# Editing a nanobody against the toxin RelE

The target is the addiction module toxin RelE from Streptococcus.

Target sequence: MDYKEQDGLKRYRLEISDTVLKKLADIELYIAENYSKISAKNKVTEIFDALSGLEIFPHGGFSIDERFGVRLDDTWETRGVPLKKDYLALYLIDENNSVVVVTDLFSTKSDYIKALKKD

Starting nanobody, numbered sequentially along the chain: DVQLVESGGGLVHPGGSLRLSCAASGRTFRNLVIGWFRQAPGKDREFVAAIRWKGGITYYADSVQGRFTISRDNDKNSVYLQMNSLKPEDTAVYYCAAASDPLSLLREDEIDYWGRGTQVTVSS

In silico complex, binder last:
Amino acid sequence: MDYKEQDGLKRYRLEISDTVLKKLADIELYIAENYSKISAKNKVTEIFDALSGLEIFPHGGFSIDERFGVRLDDTWETRGVPLKKDYLALYLIDENNSVVVVTDLFSTKSDYIKALKKD
Amino acid sequence: DVQLVESGGGLVHPGGSLRLSCAASGRTFRNLVIGWFRQAPGKDREFVAAIRWKGGITYYADSVQGRFTISRDNDKNSVYLQMNSLKPEDTAVYYCAAASDPLSLLREDEIDYWGRGTQVTVSS
């Protein structure tokens, strides 16, 4: 029955890189030390929930490589997705294996453009 | 209460492969991130790989990325670690571990459940 398959819906597996996990831990520690442990846990949960959207709509982001004139991965185009107003997540899409790998996370208040242009 | 039982350890030559299994039981294990830590002689226990049961999100330490694959089997309530291209530095006791918060993978004192461990030895 083809009616239940929505237009273009394909489910991807999500993989979180060690870099992103460590950056999330740093975010949690900063918020816990400066605000509260509850706020820290809520923010981390919010970020993980937002990343889960990539399992369904990974093409909704934009090309980091094209926007900033860089080539961050030897094989795959690096894409970016804003996570509300606070963070930018970088990710790759392996279409052949239906996998999205989240490779990095930046605060939108940081000079992440400078970081992206340093090879 | 959650219980974790490892199996599949052994002796293998460099470049070889081995598959570890962790059978999970209890009412709440499906809410957890389940995976593997390892401890080599004279070293601290370190994170290897994990999978969140619901949704199947995976996590890997940099040292094993591309060589190890973690997966789950809903029918057997088990998590598997397929270890390929094994090196002598992979020699360790491997522990199945579980926690509700994936960030606990970076902070072993926050791990909620531990298995007893299984020895993996990579040697000529």

All structures and binding effects here are computed rather than measured.

## 1. p.Phe29Tyr + p.Ile57Thr

The starting nanobody is the first template, the design on which edits are made. Its Phe29, in CDR1, has no lasting target contact, while Ile57, in CDR2, rests against target Leu14. Together, the edits move predicted binding upward, and the variant becomes the template.

Thr57 touches both Leu14 and Ile16 on a target strand, whereas Tyr29 finds no partner. The smaller, still branched threonine may fit the strand better, but neither edit is tested alone.

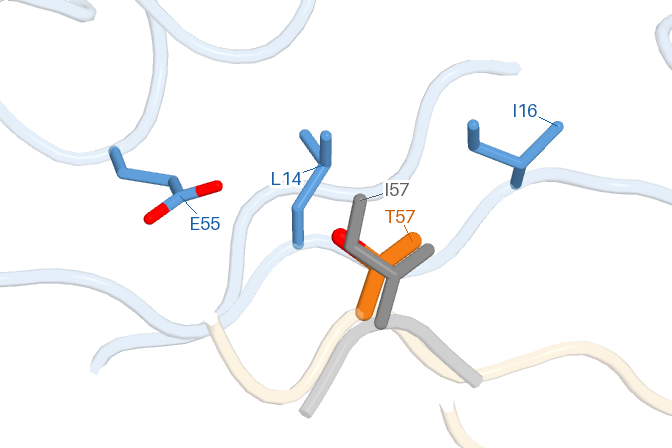
The p.Ile57Thr edit, with the old side chain gray, the new one orange, and target Leu14, Ile16 and Glu55 blue. These views use one predicted model apiece and draw its polar contacts as dashes; the text follows the consensus of the predictions, so the two can differ.

## 2. p.Ile34Met + p.Thr57Ser

Binder Ile34, in CDR1, makes no stable contact, and Thr57 lies against target Leu14 and Ile16. When introduced into the template, these edits greatly impair predicted binding, and both are dropped.

No reliable bound arrangement emerges. Losing threonine's methyl group may loosen packing on the strand, or methionine may disturb the nanobody's own structure.

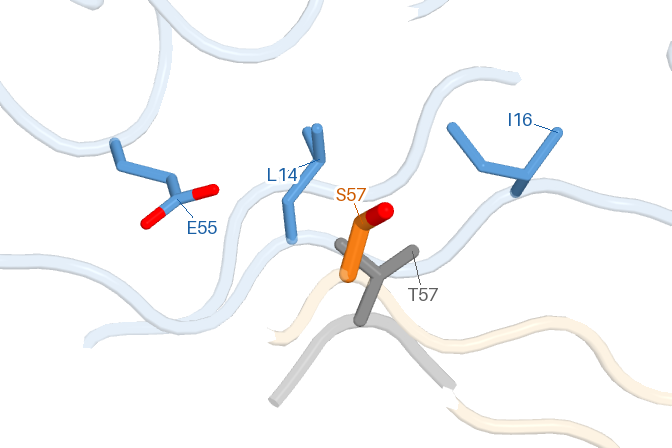
The p.Thr57Ser edit beside target Leu14, Ile16 and Glu55.

## 3. p.Leu105Lys + p.Leu106Phe

Both CDR3 leucines touch Leu21 on a target helix, and Leu106 also meets target Lys22. The variant is predicted to engage RelE far less strongly than the template, which stays.

Its contacts are uncertain. A charge beside a hydrophobic patch and a rigid ring against the helix are both plausible costs.

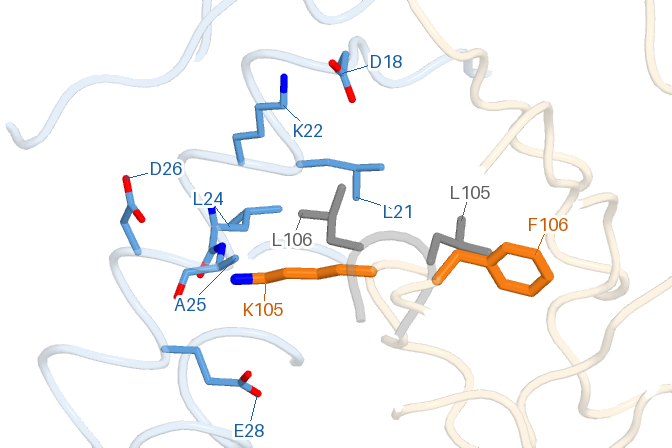
The p.Leu105Lys + p.Leu106Phe variant overlaid on the template's pose, near target Leu21, Lys22 and Ala25.

## 4. p.Tyr59Phe + p.Pro102Gly

Tyr59 of CDR2 sits against target Ile16 and Leu21, and Pro102 of CDR3 against target Phe48. The prediction classes this mutant as strongly affinity-reducing, and it is set aside.

The binder cannot be placed with confidence. Glycine may sacrifice proline's packing and loop stiffness, although the lost tyrosine hydroxyl could also matter.

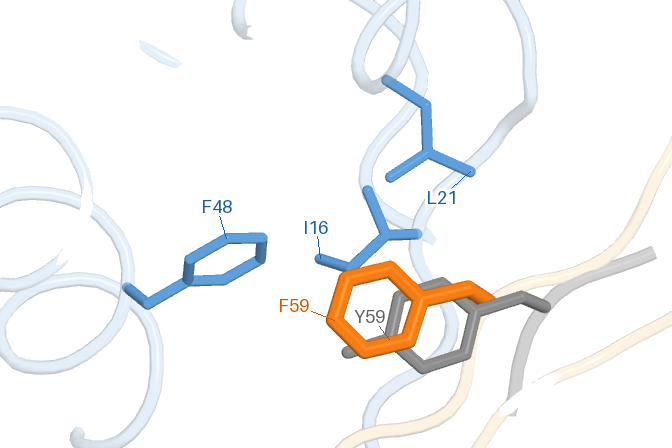
The p.Tyr59Phe edit with target Ile16, Leu21 and Phe48.

## 5. p.Tyr59Phe + p.Leu106Trp

Binder Tyr59 contacts target Ile16 and Leu21, while binder Leu106 contacts target Leu21 and Lys22. The outcome of this round is a large loss of predicted binding, so the template stands.

Both new rings keep those partners, with Phe59 adding target Phe48 and Trp106 adding target Asp18. Hydrogen bonds also form from the backbone of binder Asp62 to target Asp18, and from binder Arg107 to the backbone of target Ala25. These gains do not explain the loss; excess bulk or the missing hydroxyl may outweigh them.

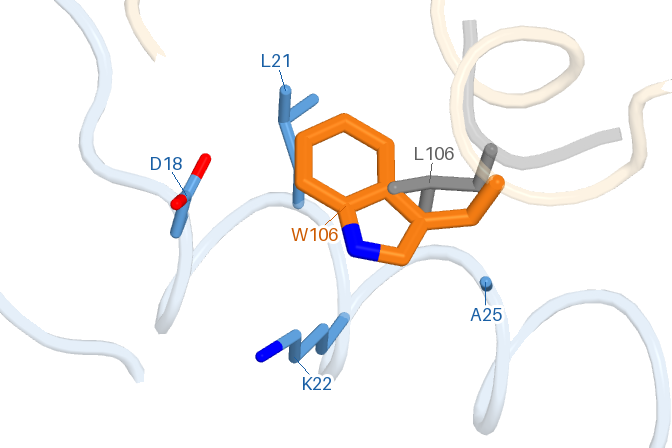
The p.Leu106Trp edit with target Asp18, Leu21, Lys22 and Ala25.

## 6. p.Arg107Asn

Arg107, in CDR3, forms a salt bridge with target Glu28 while lying near the like charge of target Lys41. Predicted binding moves downward with this edit, and arginine is retained.

Asn107 holds no steady contact. Short and neutral, it cannot replace the salt bridge, which is apparently worth more than relief from the nearby repulsion.

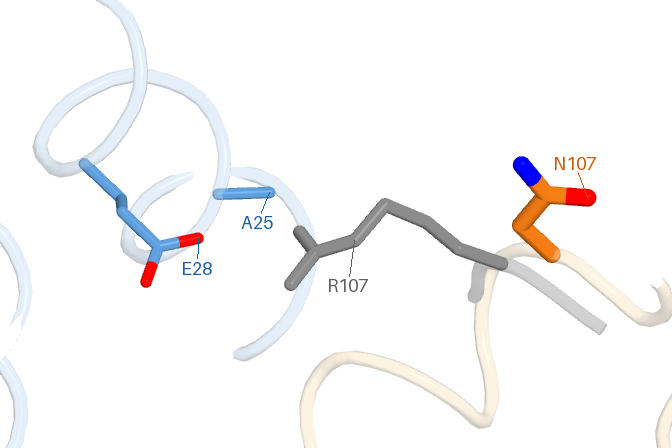
The p.Arg107Asn edit near target Ala25 and Glu28.

## 7. p.Thr57Ser + p.Asp101Ser

Binder Thr57 touches target Leu14 and Ile16. Asp101, in CDR3, forms a salt bridge with target Lys41, close to the negative target Glu28. Introduced together, the serines severely impair computed binding and are not kept.

There is no dependable model of the complex. Serine 57 again accompanies a large loss, but removing the salt bridge could also account for it.

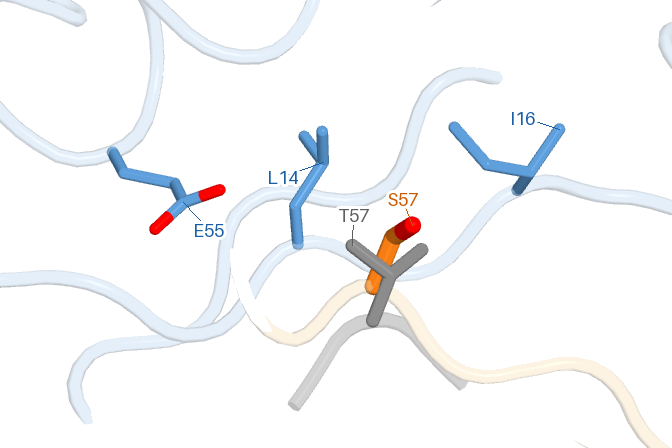
The p.Thr57Ser edit with target Leu14, Ile16 and Glu55.

## 8. p.Leu103Asp + p.Arg107Ser

Leu103 of CDR3 nestles among target Leu21, Leu24, Ala25, Glu28, Val44 and Phe48, and binder Arg107 pairs with that same Glu28. This variant is expected to engage RelE much less strongly than the template and is discarded.

Its placement is unresolved. Aspartate would bury a charge in a largely hydrophobic pocket beside target Glu28, probably compounding the loss of arginine's salt bridge.

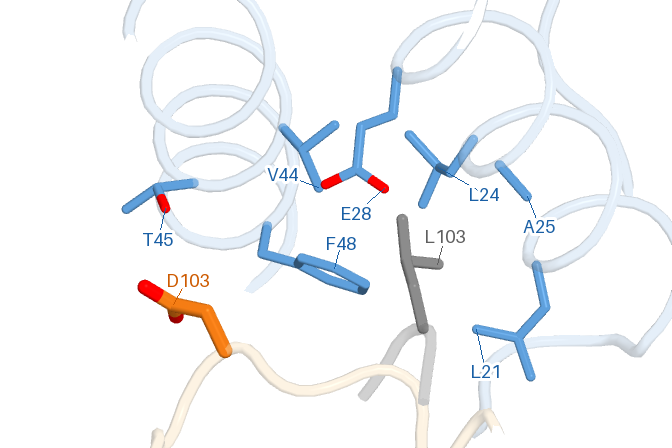
The p.Leu103Asp edit overlaid on the template's pose, among target Leu21, Leu24, Glu28, Val44 and Phe48.

## 9. p.Thr58Tyr

Thr58, in CDR2, forms backbone-to-backbone hydrogen bonds with target Leu14 and Ile16. The mutant is classed as affinity-reducing in the prediction, so threonine stays.

Tyr58 keeps those bonds and leans on target Arg13 and Glu15. Binder Tyr60 gains a hydrogen bond to target Arg13 and backbone bonds with target Ile16 and Asp18, while binder Asp62 stops packing against Asp18. These changes, mostly gains, leave the decline unexplained.

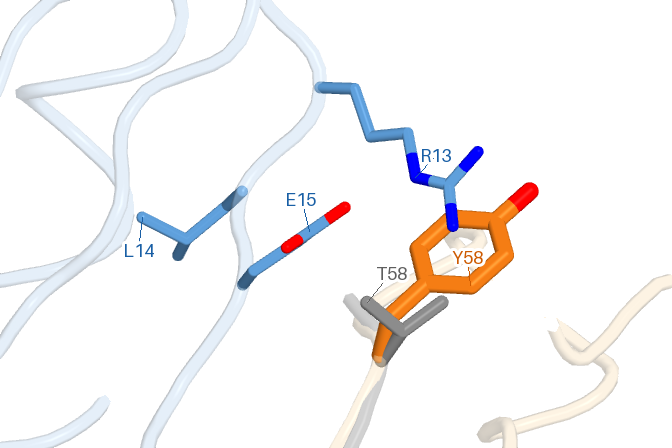
The p.Thr58Tyr edit beside target Arg13, Leu14 and Glu15.

## 10. p.Thr58Asp + p.Tyr59Leu

Binder Thr58 pairs with the target strand's backbone, and its neighbour Tyr59 covers target Ile16 and Leu21. The result is a large predicted loss of binding, leaving the template unchanged.

No trustworthy contacts can be read. Aspartate is a poor strand former and may repel target Glu15, while leucine lacks tyrosine's broad packing face.

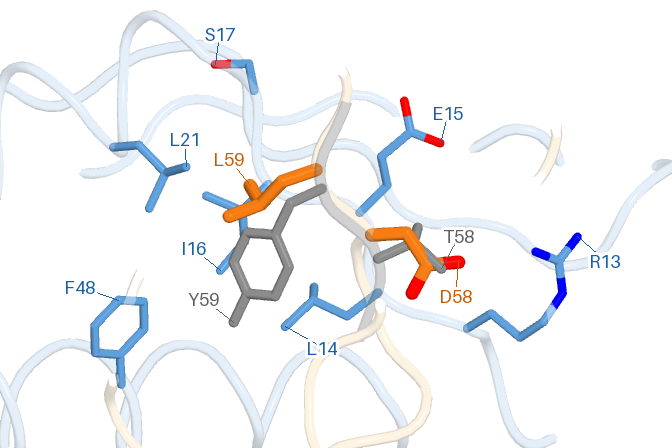
The p.Thr58Asp + p.Tyr59Leu variant overlaid on the template's pose, near target Leu14, Glu15, Ile16 and Leu21.

## 11. p.Ser104Ala

Ser104 sits between contacting leucines in CDR3 but has no steady target partner itself. The direction of predicted binding is upward, and the edit joins the template.

Ala104 also lacks a partner, so contacts offer no explanation. Alanine may favor the loop shape that presents its neighbours to RelE.

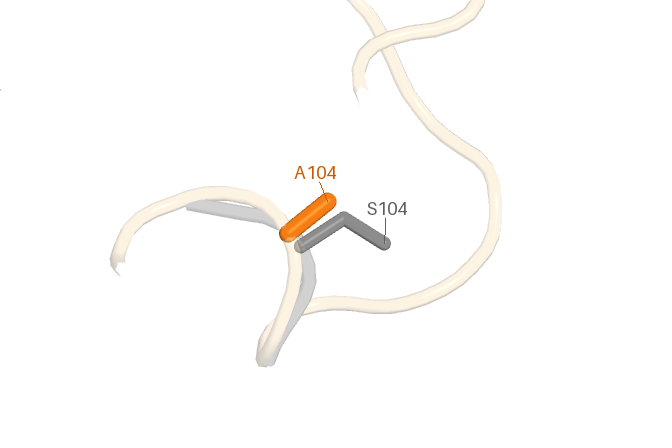
The p.Ser104Ala edit, with no target residue near enough to draw.

## 12. p.Leu106Phe

Binder Leu106 rests on target Leu21 and Lys22. Introduced alone, phenylalanine sharply impairs modelled binding and is not adopted.

Phe106 keeps both partners, but binder Leu103 loses target Leu21 and Ala25, and binder Leu105 also loses Leu21. The ring seems to prop the loop away from the helix, consistent with the aromatic variants of rounds 3 and 5.

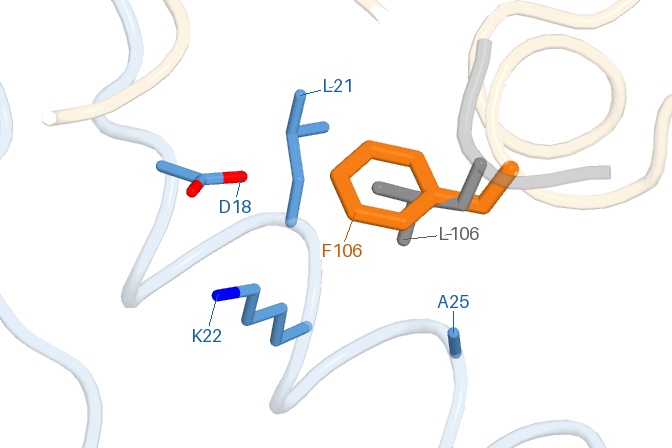
The p.Leu106Phe edit with target Asp18, Leu21, Lys22 and Ala25.

## 13. p.Leu103Phe

In this template, Leu103 touches target Leu21, Leu24, Ala25, Glu28 and Val44. The variant is predicted to engage RelE far more weakly, and leucine remains.

No convincing complex is obtained. Because phenylalanine is also hydrophobic, the pocket probably selects for size and shape as well.

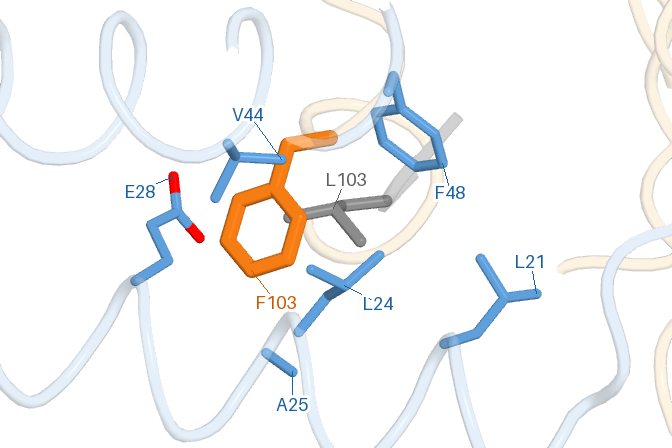
The p.Leu103Phe edit among target Leu21, Leu24, Ala25, Glu28, Val44 and Phe48.

## 14. p.Leu106Val + p.Asp109Ser

In CDR3, Leu106 meets target Leu21 and Lys22, while Asp109 has no persistent contact. The prediction classes the mutant as affinity-enhancing, and it becomes the template.

Val106 keeps both partners, and Ser109 gains none. Framework Phe47 now packs against target Asp18 as binder Asp62 ceases to, binder Tyr60 gains backbone bonds with target Ile16 and Asp18, and binder Leu103 loses target Ala25. Compact valine may let the binder settle closer, or removing a negative charge may help; the effects cannot be separated.

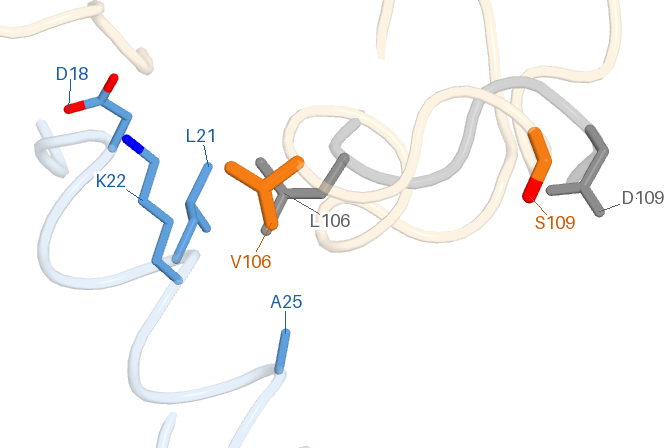
The p.Leu106Val + p.Asp109Ser edits with target Asp18, Leu21, Lys22 and Ala25.

## 15. p.Pro102Trp + p.Val106Gln

Binder Pro102 touches target Phe48, and binder Val106 touches target Leu21 and Lys22. The outcome is a steep loss of predicted binding, and neither edit is kept.

The bound position is uncertain. Tryptophan may crowd the interface and remove proline's constraint, while polar glutamine may suit target Leu21 poorly.

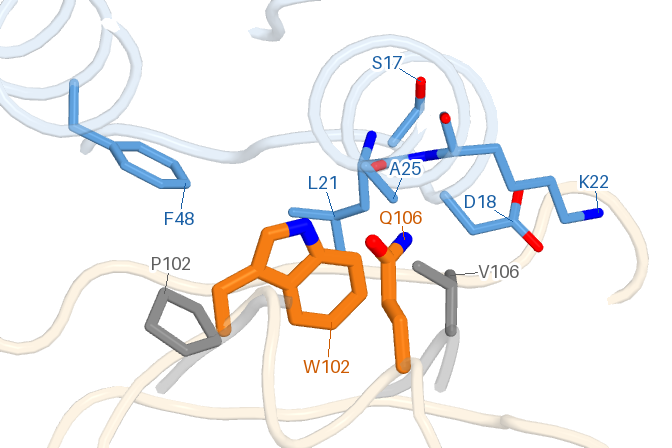
The p.Pro102Trp + p.Val106Gln variant overlaid on the template's pose, near target Leu21, Lys22 and Phe48.

## What RelE asks of a binder

The best design comes from round 14. It carries p.Phe29Tyr + p.Ile57Thr + p.Ser104Ala + p.Leu106Val + p.Asp109Ser and is predicted to bind far better than the start, with a confidently modelled interface.

Final sequence: DVQLVESGGGLVHPGGSLRLSCAASGRTYRNLVIGWFRQAPGKDREFVAAIRWKGGTTYYADSVQGRFTISRDNDKNSVYLQMNSLKPEDTAVYYCAAASDPLALVRESEIDYWGRGTQVTVSS

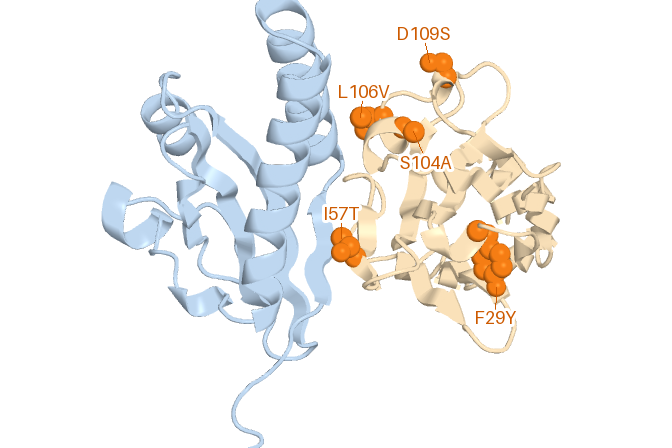
The final complex, with RelE pale blue, the binder pale orange and side chains that differ from the start as orange spheres.

Along the target strand, the predictions favor backbone pairing through binder Thr58 and Tyr60, supported by a small branched Thr57 and an aromatic Tyr59. From the framework, Gln65 hydrogen-bonds to target Glu15, Asp62 does so to target Asp18 and Thr19, and Phe47 adds packing.

Against the target helices, they favor compact hydrophobic CDR3 residues: Pro102 on target Phe48, Leu103 in the pocket, and Leu105 and Val106 over target Leu21, with alanine at 104. Binder Asp101 and Arg107 supply opposite charges for target Lys41 and Glu28.

They disfavor aromatic bulk at binder positions 58, 103 and 106, and loss of the Arg107 salt bridge. Serine at 57, replacement of Tyr59, Asp101 or Pro102, and polar groups on the hydrophobic face also look unfavorable, though only paired edits test them. Preserving a close fit appears to matter more than adding contacts with larger side chains.